# Shaping a minibinder against a DUF1934 protein

The target is a DUF1934 domain-containing protein from the Terrabacteria group, and the binder is a 79-residue helical miniprotein.

Target sequence: MKAKIELRVGEQREKVISDGVGFYSKGRLRYFELDQKTKQEVWFDQDKIEIVRKGEVETRLRFRRFGLSSCEVNSQYGCMQVPVRLLKYEIYPLGIYLSYQMNEEDLYHFYWNIEPLG

Starting binder: MSSFEEFMERVRREAGDNPEVVAIFEKVLRHVAGSDPVGKLSKSGKEAIERLRELIPRMKSSRRVKLLKMLDDLLEEFR

Structure prediction before any mutation:
């Protein structure tokens, strides 16, 4: 179904990545970033979440509550694995929170808000 | 050999007598690739880029212009 999908990044939700009409179904989100060119697809359930960002570079994040998490980046420089570690993963009726560490240094916080439109 | 390994071999060839530049260039590559999931370069990545922009021009190598171009090309890919 069509839905308004907002993705904010940052501990205080300060950076807007997406805010517009996308598609929401059971365990799946599809939407464009603000540039209307970069697409994100999300597959999720109670135990795992996978995020694919498709732009000039394709990035695939996989987080699992029980098991290994991974980040694969495909670019003109080839395929690179970037170390990631899941910190927190919460699913709400119309939202998702994800927190993880990347490169053993940087912390990321993702906040999805979903508003069905019909 | 992956394209990332080939790129770093080229960096080492151009800056081989400056191991600090090589190490920071590798750090930049890792953070630039890792920033793509959010479309935003991390603070650590920005600091590493700034450090390279300070160090490369101070090299006595005739290759410093080429290293700066390699850095710019890398950053353009992930903008």
């Amino acid at each position: 179904m069509k839905a308004k999908i907002e993705l904010r990044v940052g501990e205080q939700r300060e950076k807007v990545i997406s805010d517009g009409v996308g598609f929401y179904s059971k365990g799946r989100l599809r939407y464009f970033e603000l540039d209307q060119k970069t697409k994100q697809e999300v597959w999720f359930d109670q135990d795992k979440i996978e995020i694919v960002r498709k732009g000039e570079v394709e990035t695939r994040l996989r987080f699992r509550r029980f098991g290994l998490s991974s980040c694969e980046v495909n670019s003109q420089y080839g395929c690179m694995q970037v170390p990631v570690r899941l910190l927190k993963y919460e699913i709400y009726p119309l939202g998702i929170y994800l927190s993880y560490q990347m490169n053993e240094e940087d912390l990321y916080h993702f906040y999805w808000n979903i508003e069905p439109l019909g | 050999m992956s394209s990332f390994e080939e790129f770093m071999e080229r960096v080492r060839r151009e800056a081989g007598d400056n191991p600090e530049v090589v190490a920071i260039f590798e750090k930049v590559l890792r953070h630039v690739a890792g920033s793509d999931p959010v479309g935003k370069l991390s603070k650590s990545g920005k600091e590493a880029i700034e450090r390279l922009r300070e160090l490369i021009p101070r090299m006595k190598s005739s290759r410093r212009v080429k290293l700066l171009k390699m850095l710019d090309d890398l950053l353009e890919e992930f903008r």

The site lies mostly on the target's β-strands and partly on its loops. It mixes aliphatic side chains (Ile51, Leu61, Val73, Met80), aromatic rings (Tyr77, Tyr108, Phe110) and charges (Glu14, Lys15, Arg53, Glu105, Asp106). Every structure and binding outcome here is a computer prediction, not a measurement. The starting binder has no reliable placement on the target.

## Variant 1: E77N

From what the model says, E77N likely has no effect on binding. It trades an acid in the binder's fourth helix for a shorter, neutral amide. Neither version docks convincingly, so there are no contacts to compare, and Glu77 stays.

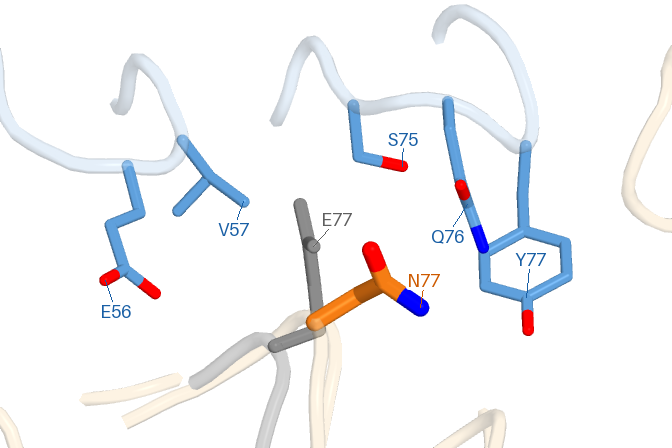
E77N near target Val57, Gln76 and Tyr77, with the old side chain in gray, the new one in orange and target residues in blue. Dashes in these pictures mark polar contacts in a single prediction; the text follows the consensus of the predictions, so the two can differ.

## Variant 2: H31K

With H31K included, the binder is expected to underperform the starting design. A ring in helix 2 becomes a flexible, positively charged chain, but without a trustworthy pose I cannot give a structural reason. His31 is kept.

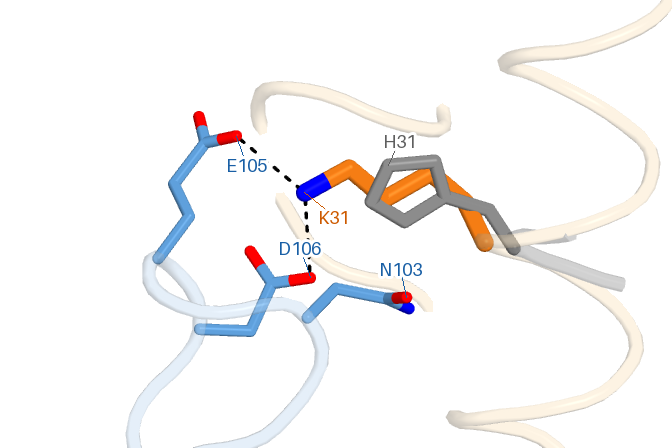
H31K with target Asn103, Glu105 and Asp106.

## Variant 3: P37L

The modeled complex suggests that P37L tightens binding. The binder now takes a definite position, with Leu37 reaching from a loop to target Ile51, Arg53, Thr59 and Leu61. Leucine extends farther than proline and probably anchors the loop by burying nonpolar surface on these strands. This becomes the best design so far.

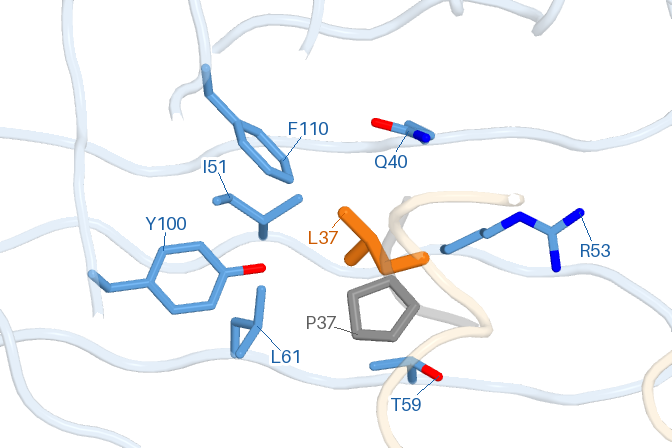
P37L with target Ile51, Arg53, Thr59 and Leu61.

## Variant 4: A33E and L74Y

As I read the prediction, A33E with L74Y is a loss for binding. Beforehand, binder Ala33 rests on target Val73 and binder Leu74 on target Tyr77; afterward the placement is uncertain. Either a charge beside valine or a bulky ring beside tyrosine could be responsible, and both substitutions are dropped.

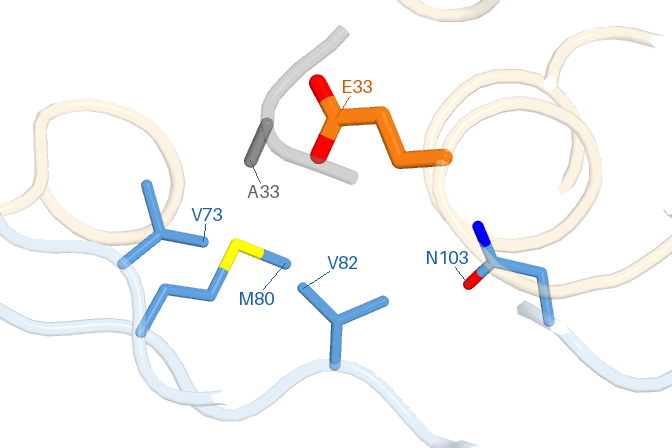
A33E, overlaid on the earlier design's pose, with target Val73, Met80 and Val82.

## Variant 5: V38K

Next comes V38K, predicted to bind far more weakly than the best design so far. Val38, in the binder's loop, lies against target Tyr108 and Phe110, whereas the lysine version finds no clear pose. Burying a long, charged side chain against these rings is probably too costly.

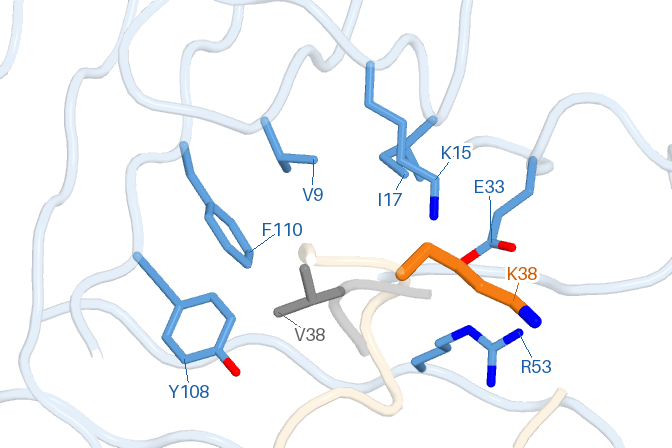
V38K with target Lys15, Arg53, Tyr108 and Phe110.

## Variant 6: L37V

According to the model, L37V likely diminishes binding. Leucine's fit against target Ile51, Arg53, Thr59 and Leu61 gives way to an unresolved complex. Valine is also hydrophobic, but shorter and branched nearer the backbone, which suggests that reach and shape matter here.

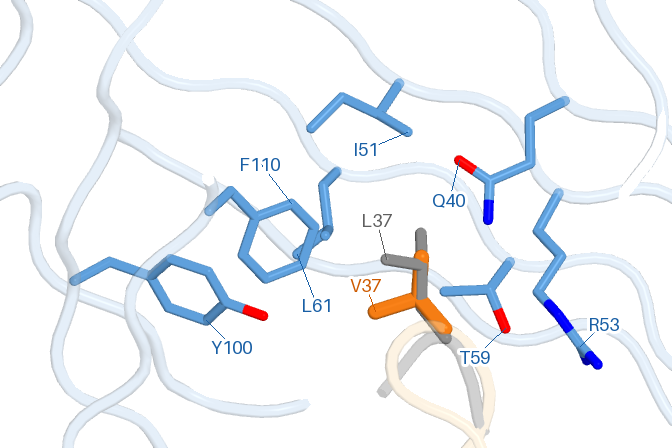
L37V with target Ile51, Arg53, Thr59 and Leu61.

## Variant 7: F78Y

As long as it carries F78Y, the binder is predicted to trail the best design so far. Phe78 in helix 4 nestles against target Val57, Ser75 and Tyr77, and the tyrosine version cannot be placed reliably. The added hydroxyl may lack room or a hydrogen-bond partner.

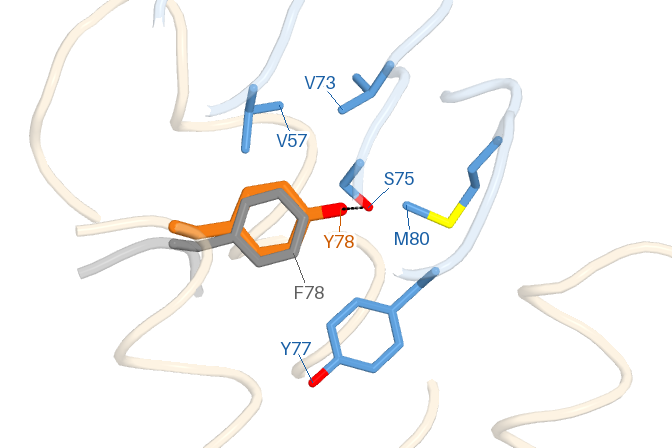
F78Y with target Val57, Ser75 and Tyr77.

## Variant 8: L37T

Modeling suggests that L37T loosens binding, and no dependable pose remains. Threonine has valine's short, branched shape plus a hydroxyl, so it presumably also fails to fill the space leucine occupies by target Ile51 and Leu61. The binder keeps Leu37.

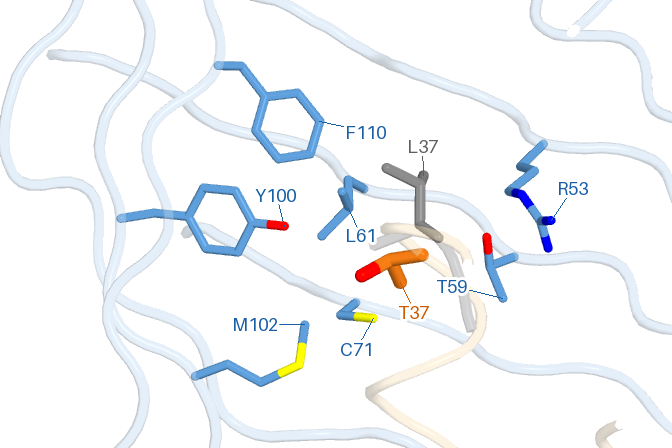
L37T with target Arg53, Thr59, Leu61 and Phe110.

## Variant 9: G39E and E77G

To my eye, G39E with E77G is a predicted loss. The backbone of binder Gly39 hydrogen-bonds to target Lys15, while binder Glu77 touches target Val57, Gln76 and Tyr77 and hydrogen-bonds to Gln76's side chain and backbone. The variant has no settled pose. The loop may need glycine's flexibility, or helix 4 may miss its side chain; neither change is kept.

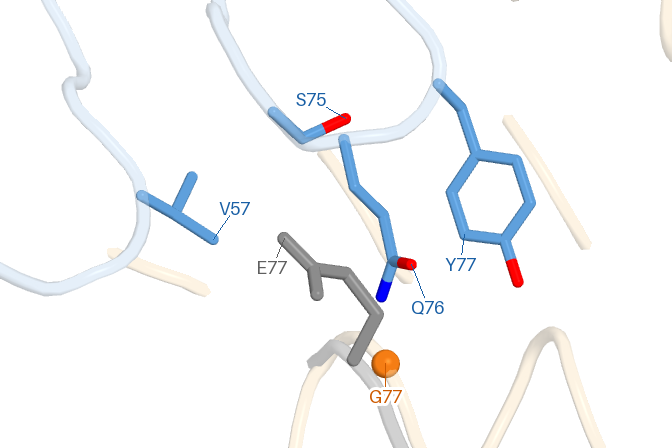
E77G with target Val57, Gln76 and Tyr77.

## Variant 10: A33F

On evaluation, A33F gives weaker computed binding than the best design so far. Binder Ala33 presents just a methyl group from helix 2 to target Val73, and with phenylalanine the docking becomes doubtful. The surface is nonpolar, but there appears to be little room for a ring.

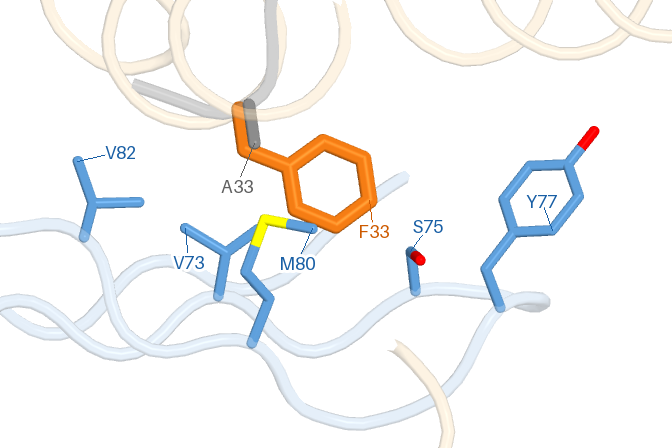
A33F with target Val73, Tyr77 and Met80.

## Variant 11: V38T

By the model's account, V38T likely leaves binding unchanged. Threonine retains valine's contacts with target Tyr108 and Phe110 and adds a backbone hydrogen bond to target Lys15. Binder Lys40 also gains a salt bridge to target Glu14 and a backbone hydrogen bond to target Tyr108. These additions bring no net benefit, perhaps because burying a hydroxyl offsets them. Val38 stays.

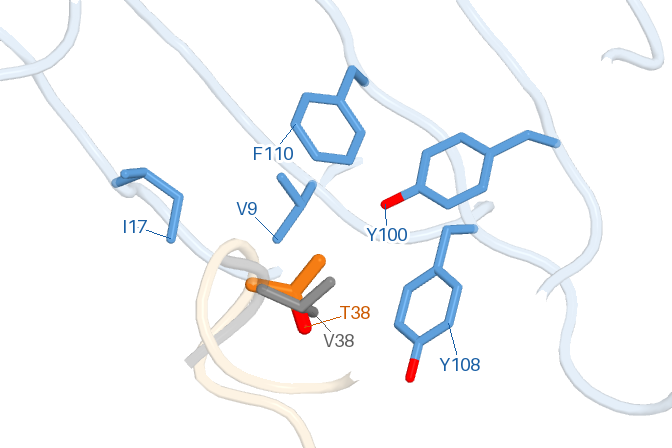
V38T with target Val9, Tyr108 and Phe110.

## Variant 12: L29M and E77V

With L29M and E77V in place, the binder is expected to outbind the best design so far. Met29 in helix 2 meets target Met80, as leucine did. Binder Val77 still leans on target Gln76 and Tyr77, but gives up glutamate's hydrogen bonds and its contact with target Val57. Methionine may fit more adaptably, or valine may be cheaper to bury than an acid. The effects cannot be separated, and both substitutions go forward.

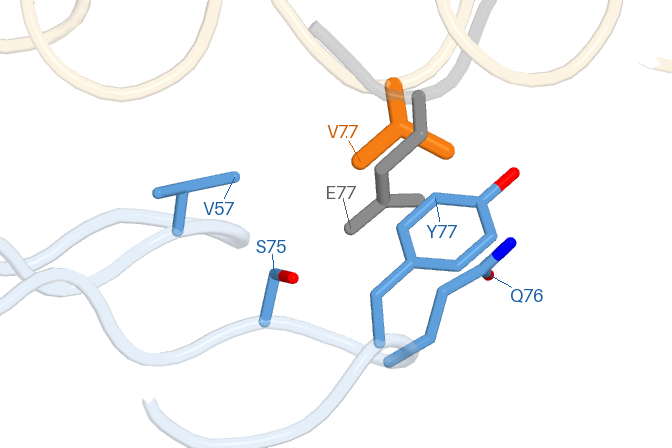
E77V with target Val57, Gln76 and Tyr77.

## Variant 13: V77G

The modeled complex suggests that V77G loosens binding. Where valine sits against target Gln76 and Tyr77, glycine only grazes Val57 and Gln76. Farther away, binder Leu37 loses contact with target Ile51 and Phe110, and binder Lys40 with target Lys15. I infer that a side chain at 77 helps seat the whole binder, perhaps also by steadying the helix.

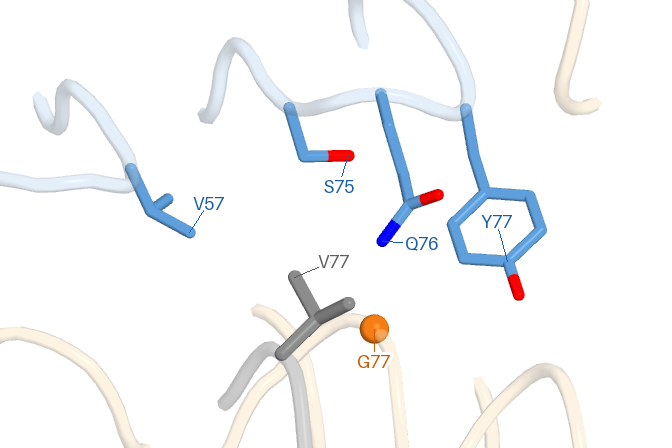
V77G with target Val57, Gln76 and Tyr77.

## Variant 14: V38P

The way I see it, V38P is a predicted gain, and it carries forward. Proline keeps valine's contacts with target Tyr108 and Phe110. Binder Lys40 and Ser42 gain backbone hydrogen bonds to Tyr108, and binder Ser44 now touches target Glu105.

In exchange, binder His31 loses its hydrogen bond to target Asp106, and binder Lys40 and Phe78 part from target Lys15 and Val73, respectively. Proline restricts the backbone, so it plausibly holds the loop in a shape that suits the target's strand.

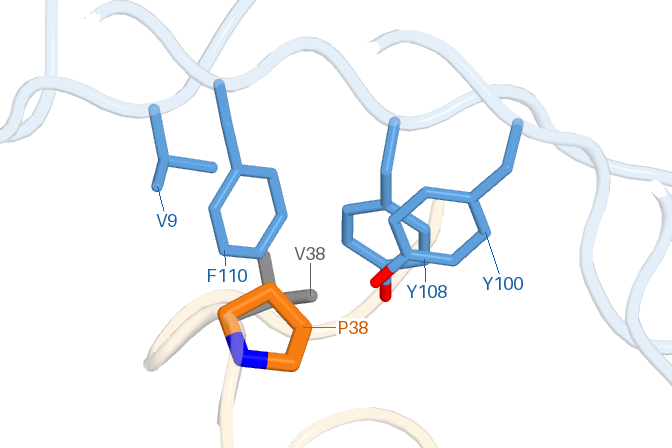
V38P with target Tyr100, Tyr108 and Phe110.

## Variant 15: H31K

Evaluated in this newer background, H31K is predicted to bind far more weakly. Histidine lies against target Met102 and Asn103 and hydrogen-bonds to Glu105; lysine instead forms salt bridges with Glu105 and Asp106. Meanwhile binder Lys27 loses its own bridge to Glu105, and binder Asp36 and Pro38 lose contact with target Val57 and Phe110, respectively. The new charge may compete with Lys27 while sacrificing the ring's fit, so complementary charges alone seem insufficient.

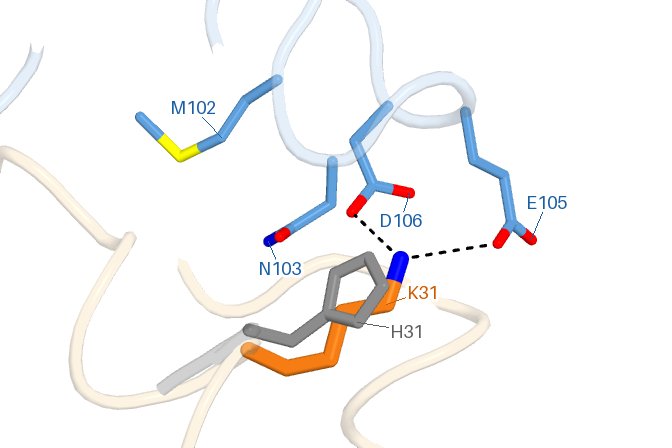
H31K with target Met102, Asn103, Glu105 and Asp106.

## Variant 16: K40H

From what the model says, K40H likely makes no difference to binding. The salt bridge to target Glu14 is replaced by contacts with target Val9, Lys15 and Tyr108, and the backbone hydrogen bond to Tyr108 survives. Binder Ser35 and the backbone of binder Lys43 gain hydrogen bonds to target Tyr108 and Asp106, respectively. It looks like an even trade, and Lys40 remains.

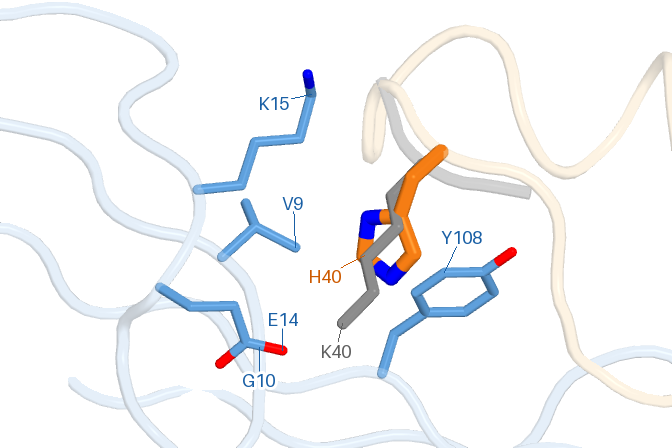
K40H with target Val9, Glu14, Lys15 and Tyr108.

## Variant 17: L74A

With L74A included, the binder is predicted to outbind the best design so far, and it takes that place. Ala74 in helix 4 still touches target Tyr77 and adds a backbone hydrogen bond to it, while binder Arg30 gains a hydrogen bond to the backbone of target Gln81. Trimming the leucine probably lets the tyrosine settle closer to the helix.

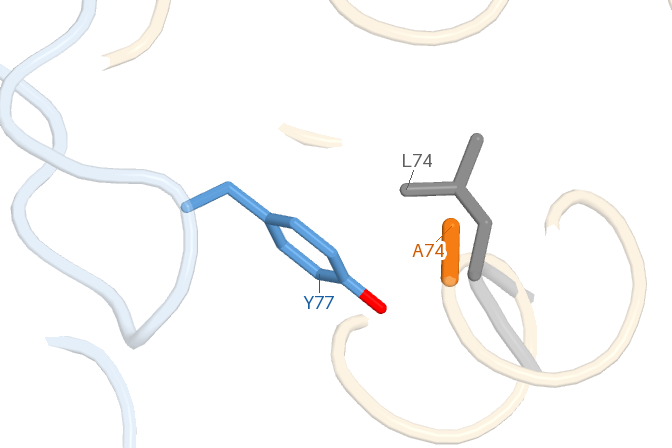
L74A with target Tyr77.

## Variant 18: A33D

Modeling suggests that A33D loosens binding sharply. Binder Ala33 by now sits against both Val73 and Met80 of the target, and the aspartate version has no credible docking. A carboxylate there would presumably have to shed water with no polar partner to compensate.

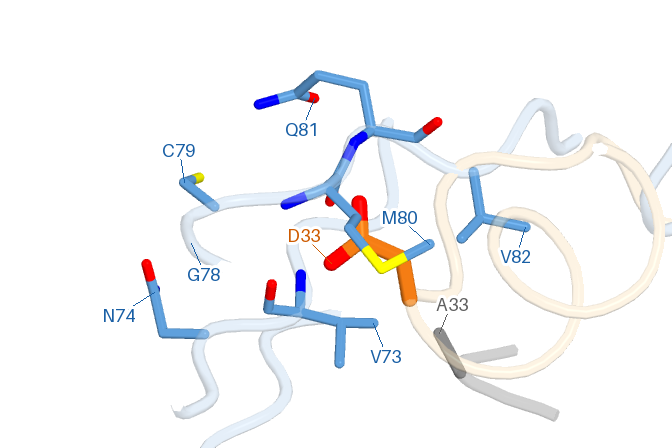
A33D, overlaid on the earlier design's pose, with target Val73, Met80 and Val82.

## Variant 19: S35D and V77F

I read S35D with V77F as a large predicted loss. Binder Ser35 only brushes target Met102 and Tyr108, and binder Val77 rests on target Gln76 and Tyr77; with both changed, the complex is no longer well defined. Aspartate might be repelled by the target's acids, or phenylalanine might crowd its loop, but the pair leaves the cause open.

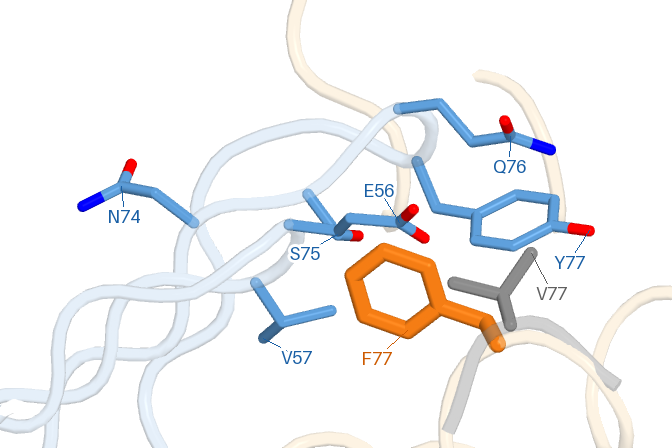
V77F, overlaid on the earlier design's pose, with target Val57, Gln76 and Tyr77.

## The final design and what this target wants

The best design overall is variant 17, carrying L29M, P37L, V38P, L74A and E77V. It is predicted to bind far better than the start, with a confidently modeled interface.

Final binder: MSSFEEFMERVRREAGDNPEVVAIFEKVMRHVAGSDLPGKLSKSGKEAIERLRELIPRMKSSRRVKLLKMLDDALEVFR

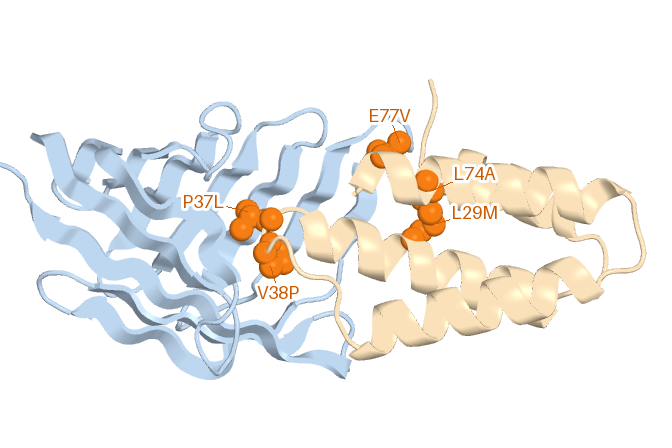
The whole final complex, with the target in pale blue, the binder in pale orange and side chains that differ from the start as orange spheres.

The predictions favor a binder loop anchored by Leu37, which contacts target Ile51, Val52, Arg53, Thr59, Leu61 and Phe110. Beside it, position 38 prefers a compact, uncharged residue against target Tyr108 and Phe110, with proline the best of those tried. Polar contacts surround this pair: binder Asp36 forms a salt bridge with target Arg53, and the loop's backbone hydrogen-bonds to target Lys15 and Tyr108. Binder position 40 accepts lysine or histidine.

The other focus is target Tyr77, which is surrounded by binder Phe7, Met29, Ala74, Val77 and Phe78 and shares a backbone hydrogen bond with binder Phe4. Here the predictions favor alanine at 74 and phenylalanine at 78. Valine beats glycine at 77, although its advantage over glutamate is seen only together with Met29. On helix 2, they favor a small Ala33 against target Val73 and Met80, and histidine at 31, alongside the salt bridge from binder Lys27 to target Glu105.

The predictions argue against charge at binder positions 33 and 38, bulk at 33, short branched residues at 37, lysine at 31, glycine at 77 and an added hydroxyl at 78. On this target, they reward nonpolar side chains of fitting size more consistently than extra salt bridges.